# Mutating a minibinder against a bacterial antibiotic biosynthesis monooxygenase

The target was a bacterial antibiotic biosynthesis monooxygenase.

Target sequence: MSLKVLIKRKVPPAMRDEIMNLIKELRSRATVQTGYITGETLQRLDEPDEFLVISSWQNLDDWNKWMNSAIRTEIRQRIEILAGAKESYEVYYHPGPASATLSGFKGWEGG

Starting binder: GFKLEPKEFKNDREQVFYSLALLVLYEKEKKGDYKFVISLYKKYKKYLNEDDKEFILNLIKDFLKEIGIKDYEEIIKELK

Structure prediction before any mutation:
């Protein structure tokens, strides 16, 4: 089940070019990870210090492996130090009929 | 582990000073990439006043000494 990951970062102007170099390296390494599909980087129109990365992954396990990898963690910590802010992220799935699968099991209750 | 508290910077000098100081301490803790630290100091020291530079250069010196860089005095002299 594929997912979308939205990563929000504050990128202040004084060190922006170095922060963006680190973000490019992070993306370059992500593109060769198992399960990576696509990605794009956006800058917020009314808050130009705010950047958004939208990426697609084949499944949660592959995203979690990348998210928790030593190399991602190292680059992320450098970004956060230079930016003075932590990244935040949200993960989305397409809505689906998971409740139908669960409701089909009635077991011993005979309901 | 290393914890980062959110920081609102009042100006470019404050951002550069805080970010460089934390970077040196972070890289020192992990015995990491001193050449990365030096390259960023060279690139961004133009934002710093003389007290800031003295402070950051002392942190870099302590980092170089801890990881065993023998010519640390020469390196610091070149960064001034």
């Amino acid at each position: 089940m594929s997912l979308k990951v939205l990563i929000k970062r504050k990128v202040p102007p004084a060190m922006r070019d170095e922060i963006m170099n680190l973000i490019k390296e992070l993306r370059s390494r992500a593109t060769v990870q198992t399960g990576y599909i696509t990605g794009e980087t956006l800058q917020r129109l009314d808050e130009p210090d705010e950047f958004l990365v939208i990426s697609s992954w084949q499944n949660l396990d592959d995203w979690n492996k990348w998210m928790n990898s030593a190399i991602r963690t190292e680059i992320r910590q450098r970004i956060e130090i230079l930016a003075g802010a932590k990244e935040s992220y949200e993960v989305y799935y397409h809505p689906g009929p998971a409740s139908a699968t669960l409701s089909g099991f009635k077991g011993w209750e005979g309901g | 582990g290393f914890k980062l508290e959110p920081k609102e910077f009042k100006n470019d000098r404050e951002q550069v000073f805080y970010s460089l100081a934390l970077l040196v301490l972070y890289e020192k803790e992990k015995k990491g990439d001193y050449k990365f630290v030096i390259s960023l100091y060279k690139k961004y020291k133009k934002y710093l006043n003389e007290d800031d530079k003295e402070f950051i250069l002392n942190l870099i010196k302590d980092f170089l000494k801890e990881i065993g860089i023998k010519d640390y005095e020469e390196i610091i002299k070149e960064l001034k």

Every structure and every effect on binding described here was predicted by a computer model, and none was measured at the bench.

## Step 1: Leu22His

Following Leu22His, the predicted complex was about equally stable. Binder Leu22, on the first helix, only grazed target Ile81, and the more polar histidine did the same. The starting design remained the running best.

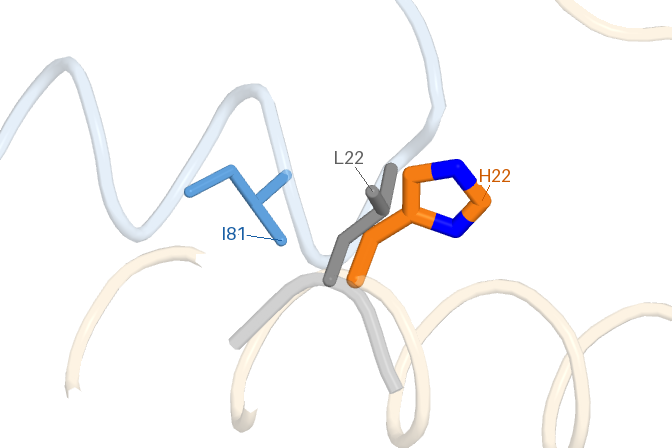
Leu22His is shown beside target Ile81, with the old side chain gray, the new one orange and the target residue blue. Each close-up shows one of several predicted models, with close polar atoms joined by dashes; the description keeps to bonds found in a majority of the models.

## Step 2: Leu22Ile

Against the running best, Leu22Ile roughly tied on predicted affinity. Isoleucine did settle against target Ile81, but binder Tyr47 lost touch with target Ala14. Closer local packing brought no net benefit, and leucine stayed.

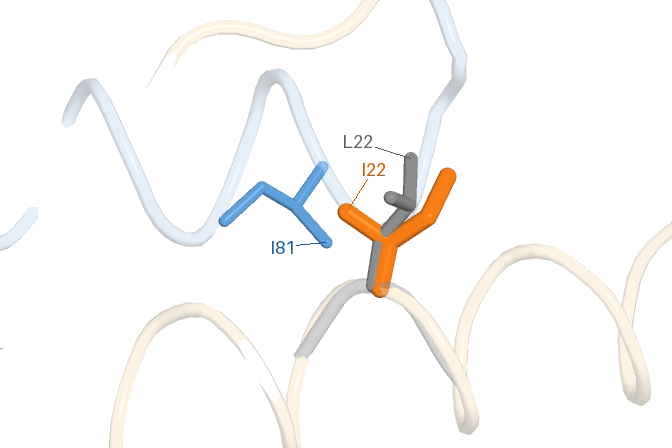
Leu22Ile is shown with target Ile81.

## Step 3: Leu22Phe

For Leu22Phe, computed binding was essentially unchanged. The aromatic ring, for all its extra size, still only brushed target Ile81, and it was not kept.

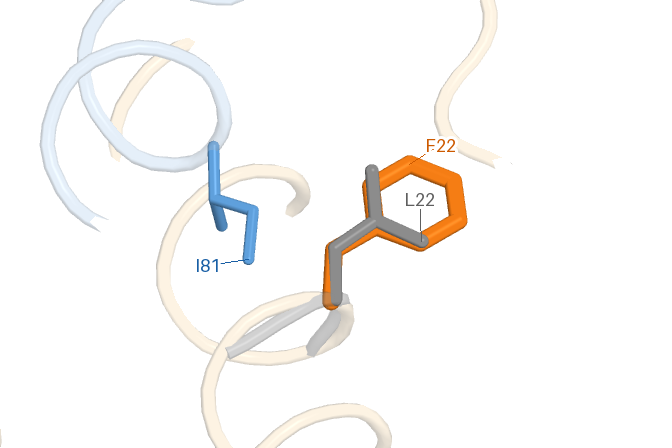
Leu22Phe appears beside target Ile81.

## Step 4: Leu22Met

The Leu22Met form was predicted to perform on a par with the running best. Flexible methionine also made little contact with target Ile81, suggesting that this binder position lay at the margin of the interface. Leucine stayed again.

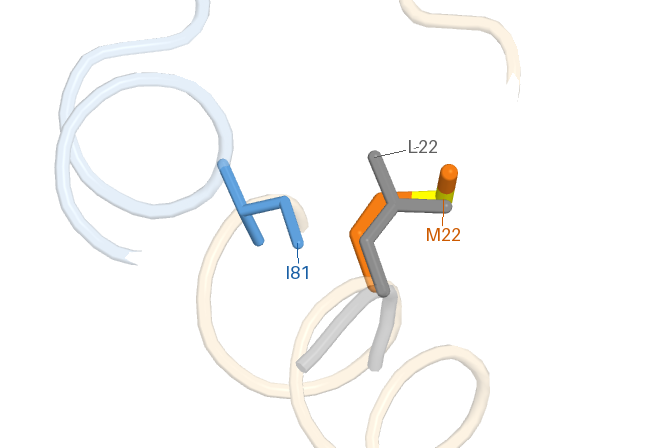
Leu22Met is drawn with target Ile81.

## Step 5: Lys30Gln

In the Lys30Gln variant, modelled recognition of the target about matched that of the running best. Neither side chain at this first-helix position held a lasting contact with the target, which probably explains why removing the charge mattered so little. Lysine was retained.

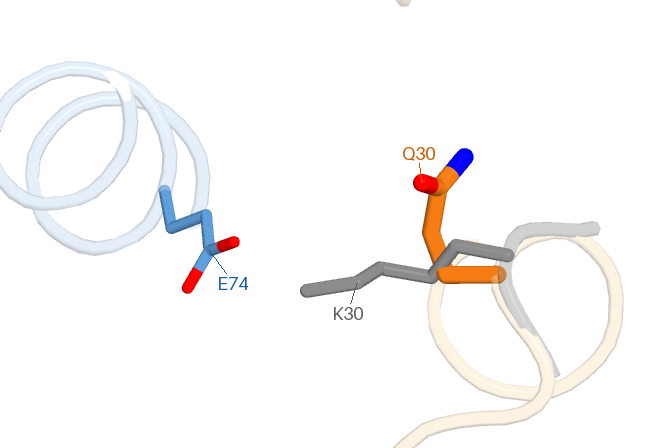
Lys30Gln is shown with target Glu74.

## Step 6: Glu5Met

Introduced into the binder's N-terminal loop, Glu5Met left predicted affinity about where it was. Glutamate had skimmed target Gly84, while methionine found no steady partner. Binder Lys7 also lost its backbone hydrogen bond to that glycine, at no evident cost. The mutation was set aside.

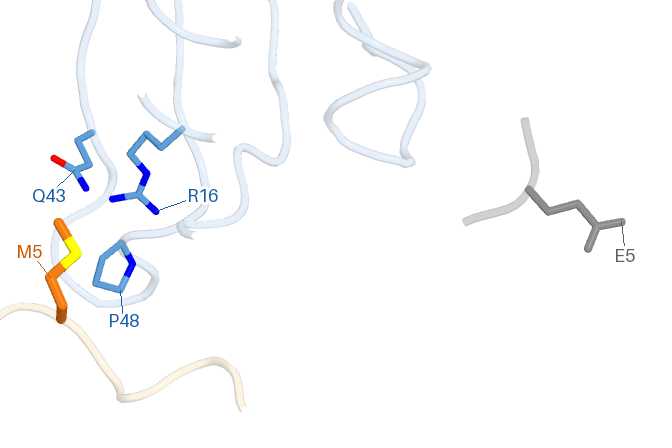
Glu5Met is shown with target Arg16, Gln43 and Pro48, the old binder laid onto the new pose.

## Step 7: Tyr44Leu

Following Tyr44Leu, the predicted complex was more stable. On the binder's second helix, tyrosine had rested against target Met15 and Glu18. Leucine kept the methionine contact, a natural pairing of nonpolar side chains.

Meanwhile, binder Lys43 gained a salt bridge to target Glu18, and binder Gln15 a hydrogen bond to the backbone of target Leu82, although some packing was lost elsewhere. The smaller residue may have let these polar groups settle into place. This variant became the running best.

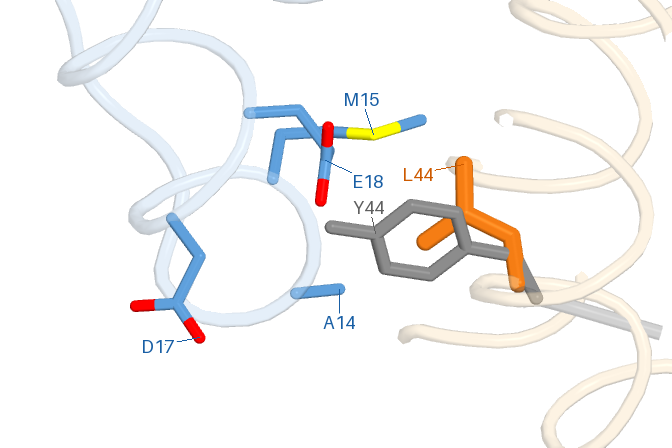
Tyr44Leu appears with target Ala14, Met15, Asp17 and Glu18.

## Step 8: Pro6Tyr

Against the running best, Pro6Tyr won on predicted affinity. Proline, in the binder's N-terminal loop, had scarcely reached target Gly84, whereas tyrosine lay against target Lys10 and Ala85.

The effect spread along the loop. Binder Phe2 now met Leu6 and Lys8 on a target strand and made a backbone hydrogen bond to that lysine. Proline restricts the backbone, so both its removal and the new ring may have helped the loop reach the strand. Pro6Tyr was carried forward with Tyr44Leu.

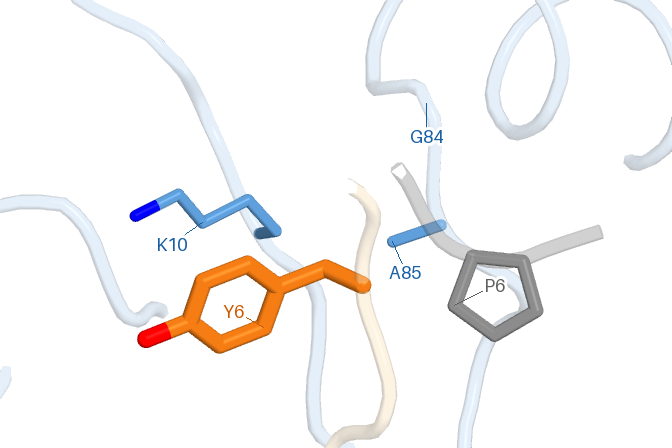
Pro6Tyr is shown with target Lys10, Gly84 and Ala85, the old binder laid onto the new pose.

## Step 9: Phe2Leu

For Phe2Leu, computed binding decreased. Phenylalanine had covered a broad patch of the target's strands, including Leu6, Lys8, Leu52 and Tyr89. Leucine held none of it, and neighbouring binder Lys3 and Leu4 lost strand contacts too. Being hydrophobic was apparently not enough, and the large, flat ring may have been what anchored the loop. Phe2 stayed.

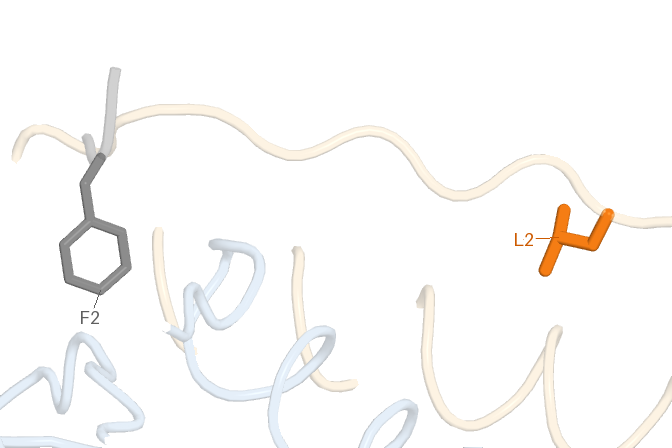
Phe2Leu is shown with the old binder laid onto the new pose and no target residue near enough to draw.

## Step 10: Gln15Glu

The Gln15Glu form was predicted to perform worse than the running best. Both side chains, on the binder's first helix, touched target Pro12, but only glutamine hydrogen-bonded to the backbone of target Leu82. An amide can donate a hydrogen bond to a backbone carbonyl and a charged carboxylate cannot, which was the likely difference. Binder Ser19 also lost its bond to that leucine, and the mutation was dropped.

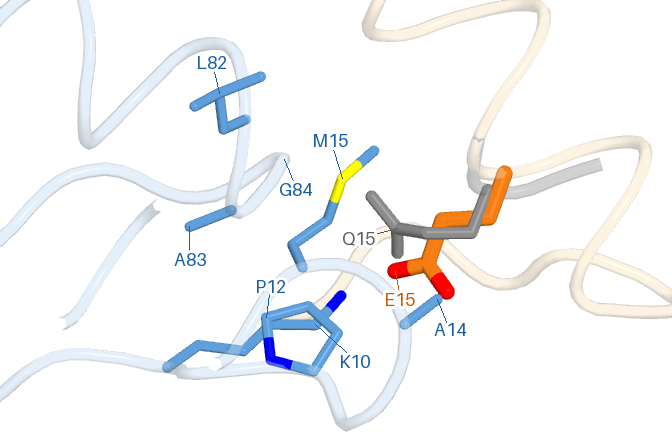
Gln15Glu appears among target residues including Pro12, Ala14, Met15 and Leu82.

## Step 11: Tyr6Phe

In the Tyr6Phe variant, modelled recognition was poorer than in the running best. Without its hydroxyl, the ring left target Lys10 and lay against target Glu80, Gly84, Ala85 and Lys86, while binder Phe2 lost its hold on target Leu6 and Lys8. The hydroxyl seemed to favor a loop position that served Phe2, so the ring's new contacts were probably a poor trade. Tyrosine stayed.

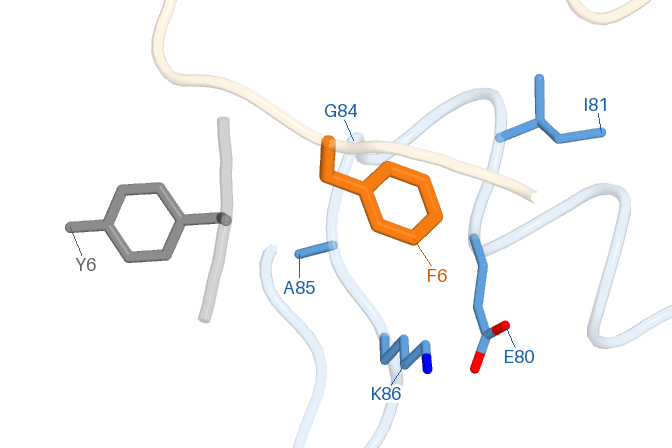
Tyr6Phe is shown with target Glu80, Ile81, Gly84, Ala85 and Lys86, the old binder laid onto the new pose.

## Step 12: Tyr47Glu

Introduced into the binder's second helix, Tyr47Glu compromised predicted affinity. The ring had leaned on target Ala14, whose methyl group offers little to a charge, and glutamate made no lasting contact. Binder Phe2 lost strand contacts as well. The mutation was not kept.

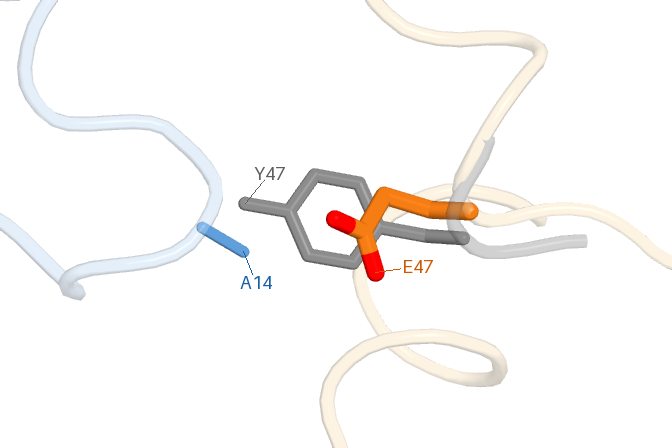
Tyr47Glu is drawn with target Ala14.

## Step 13: Leu40Glu

Following Leu40Glu, the predicted complex was far less stable. From the binder's second helix, leucine had fitted against target Glu18 and Leu82. Glutamate gave up the Leu82 contact and brought its negative charge close to that of Glu18. Repulsion and lost hydrophobic packing probably acted together, and binder Phe2 loosened too. Leu40 stayed.

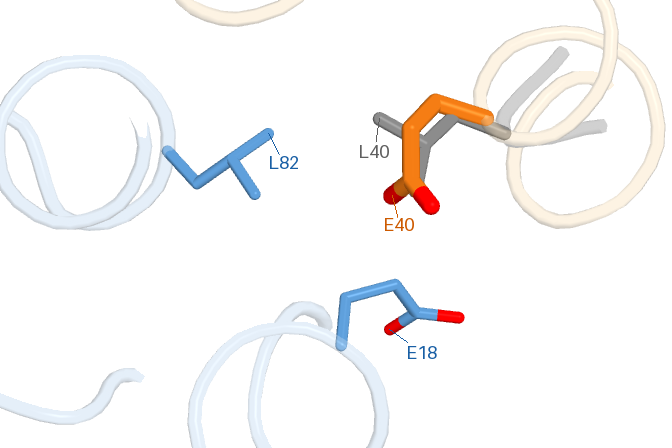
Leu40Glu is shown with target Glu18 and Leu82.

## Step 14: Tyr26Leu

Against the running best, Tyr26Leu lost on predicted affinity. This first-helix tyrosine had done two jobs, lying against target Gln77 and Ile81 and hydrogen-bonding to the glutamine. Leucine kept only the Ile81 contact, presumably for want of reach and a hydroxyl. Binder Phe2 again shed contacts, and tyrosine was retained.

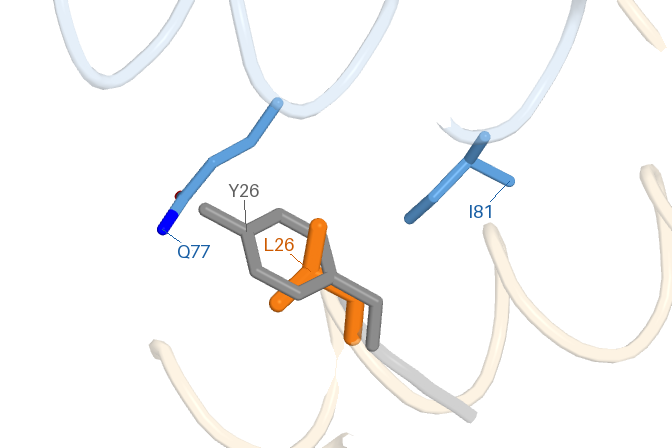
Tyr26Leu appears with target Gln77 and Ile81.

## Step 15: Phe36Gln

For Phe36Gln, computed binding fell sharply. The ring, on the binder's second helix, had sat against the target's Leu22 and Arg78. Glutamine only brushed the arginine, and binder Leu40 came away from target Leu82. An aromatic face suits both a leucine and arginine's flat guanidinium group, and a smaller, polar amide apparently could not replace it. Phe36 stayed.

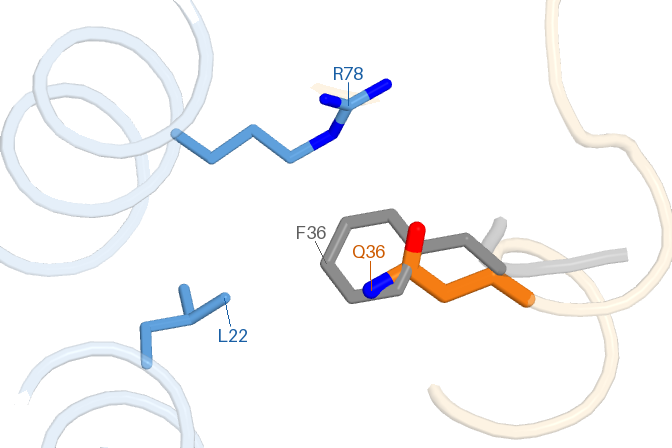
Phe36Gln is shown with target Leu22 and Arg78.

## Step 16: Lys43Asn

The Lys43Asn form was predicted to perform better than the running best. Despite the salt bridge seen in step 7, this second-helix lysine by now made only glancing contact with target Glu18. Asparagine formed a hydrogen bond to that glutamate, and binder Leu23 gained packing against target Arg78. A short amide may have been easier to hold in place than a long, mobile lysine. Lys43Asn joined the running best.

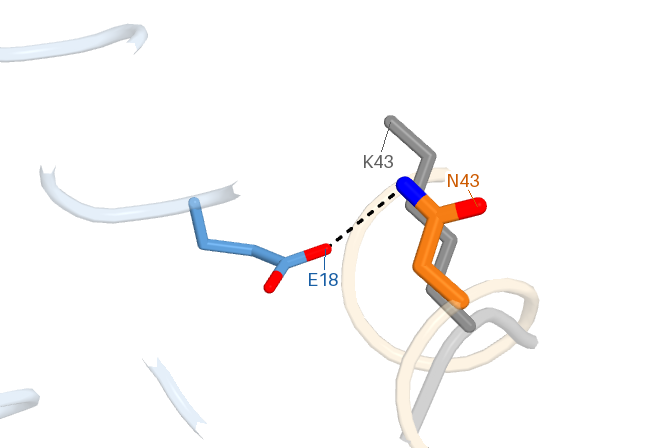
Lys43Asn is drawn with target Glu18.

## Step 17: Phe36Gln

With Asn43 now present, the Phe36Gln variant showed far poorer modelled recognition than the running best. Glutamine held neither target Leu22 nor Arg78, and binder Phe2 lost strand contacts. A large loss in both backgrounds strengthened the case for the ring as an anchor, and it stayed.

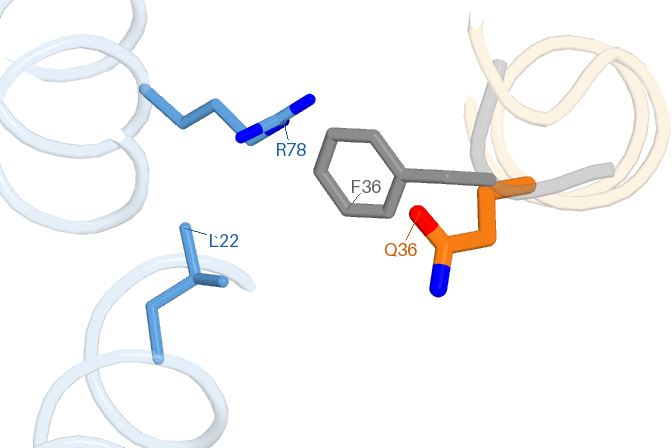
Phe36Gln appears beside target Leu22 and Arg78.

## Step 18: Leu22Trp

Introduced into the binder, Leu22Trp lowered predicted affinity. Tryptophan, like leucine, hardly touched target Ile81, so the local contacts did not explain the result. Farther away, binder Tyr6 picked up new contacts and Phe2 left target Leu6 and Lys8. Since the smaller replacements had been neutral in the starting design, bulk may have disturbed the loop indirectly. Leucine was kept.

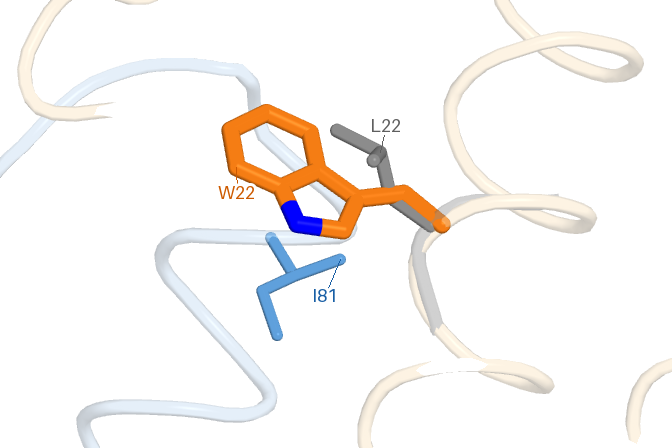
Leu22Trp is shown with target Ile81.

## Step 19: Asp12Val

Following Asp12Val, the predicted complex was less stable. Aspartate, early in the binder's first helix, had rested on target Ala14. Valine, though more hydrophobic, barely reached it, and binder Phe2 lost strand contacts. Aspartate often stabilizes the beginning of a helix, so branched valine may have altered the local shape. The mutation was dropped.

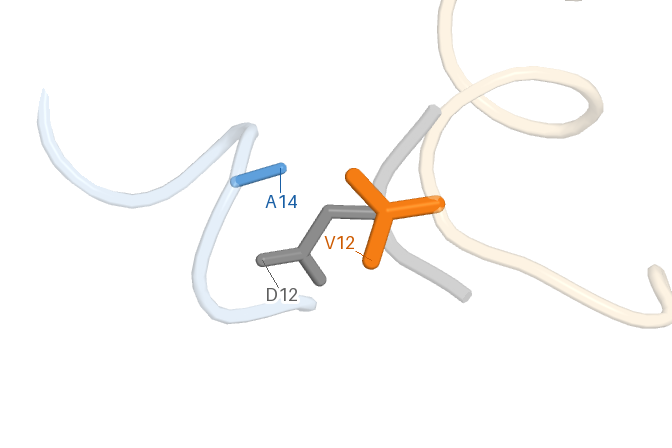
Asp12Val is drawn with target Ala14.

## Pro6Tyr/Lys43Asn/Tyr44Leu

The best design overall carried Pro6Tyr/Lys43Asn/Tyr44Leu. It was predicted to bind far better than the starting design, and its interface was modelled with confidence.

Final binder: GFKLEYKEFKNDREQVFYSLALLVLYEKEKKGDYKFVISLYKNLKKYLNEDDKEFILNLIKDFLKEIGIKDYEEIIKELK

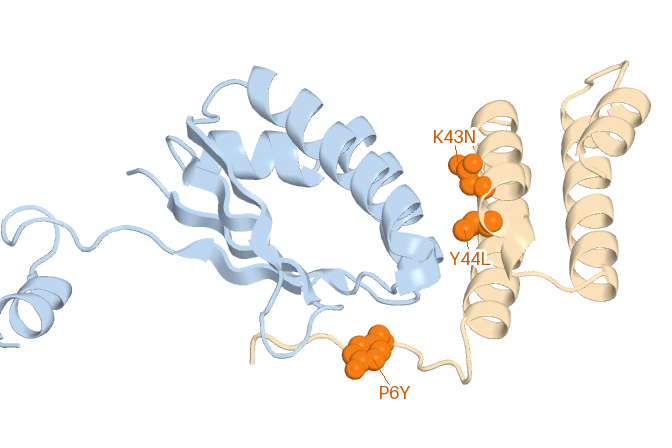
The whole complex is shown with the target pale blue, the binder pale orange and the Pro6Tyr/Lys43Asn/Tyr44Leu side chains as orange spheres.

## What this target wanted from a binder

So what did the predictions favor? First came hydrophobic packing on the target's helices: an aromatic ring at binder position 36 against target Leu22 and Arg78, and leucine at 40 against target Leu82. Polar or charged replacements there cost the most. Nearby, leucine at binder position 44 suited target Met15, and tyrosine at 47 suited target Ala14.

Second came well-placed hydrogen bonds, from binder Gln15 to the backbone of target Leu82, from binder Tyr26 to target Gln77, and from binder Asn43 to target Glu18.

Third came an N-terminal loop lying along the target's strands, with phenylalanine at binder position 2 and tyrosine at 6. That arrangement looked delicate, since most unfavorable mutations loosened Phe2, even from far along the chain.

The predictions argued against glutamate at binder positions 15, 40 and 47, against trading the rings at 2 and 26 for leucine, and against phenylalanine at 6, valine at 12 or tryptophan at 22. The other mutations tried at binder positions 5, 22 and 30, where the original side chains had little hold on the target, made little predicted difference.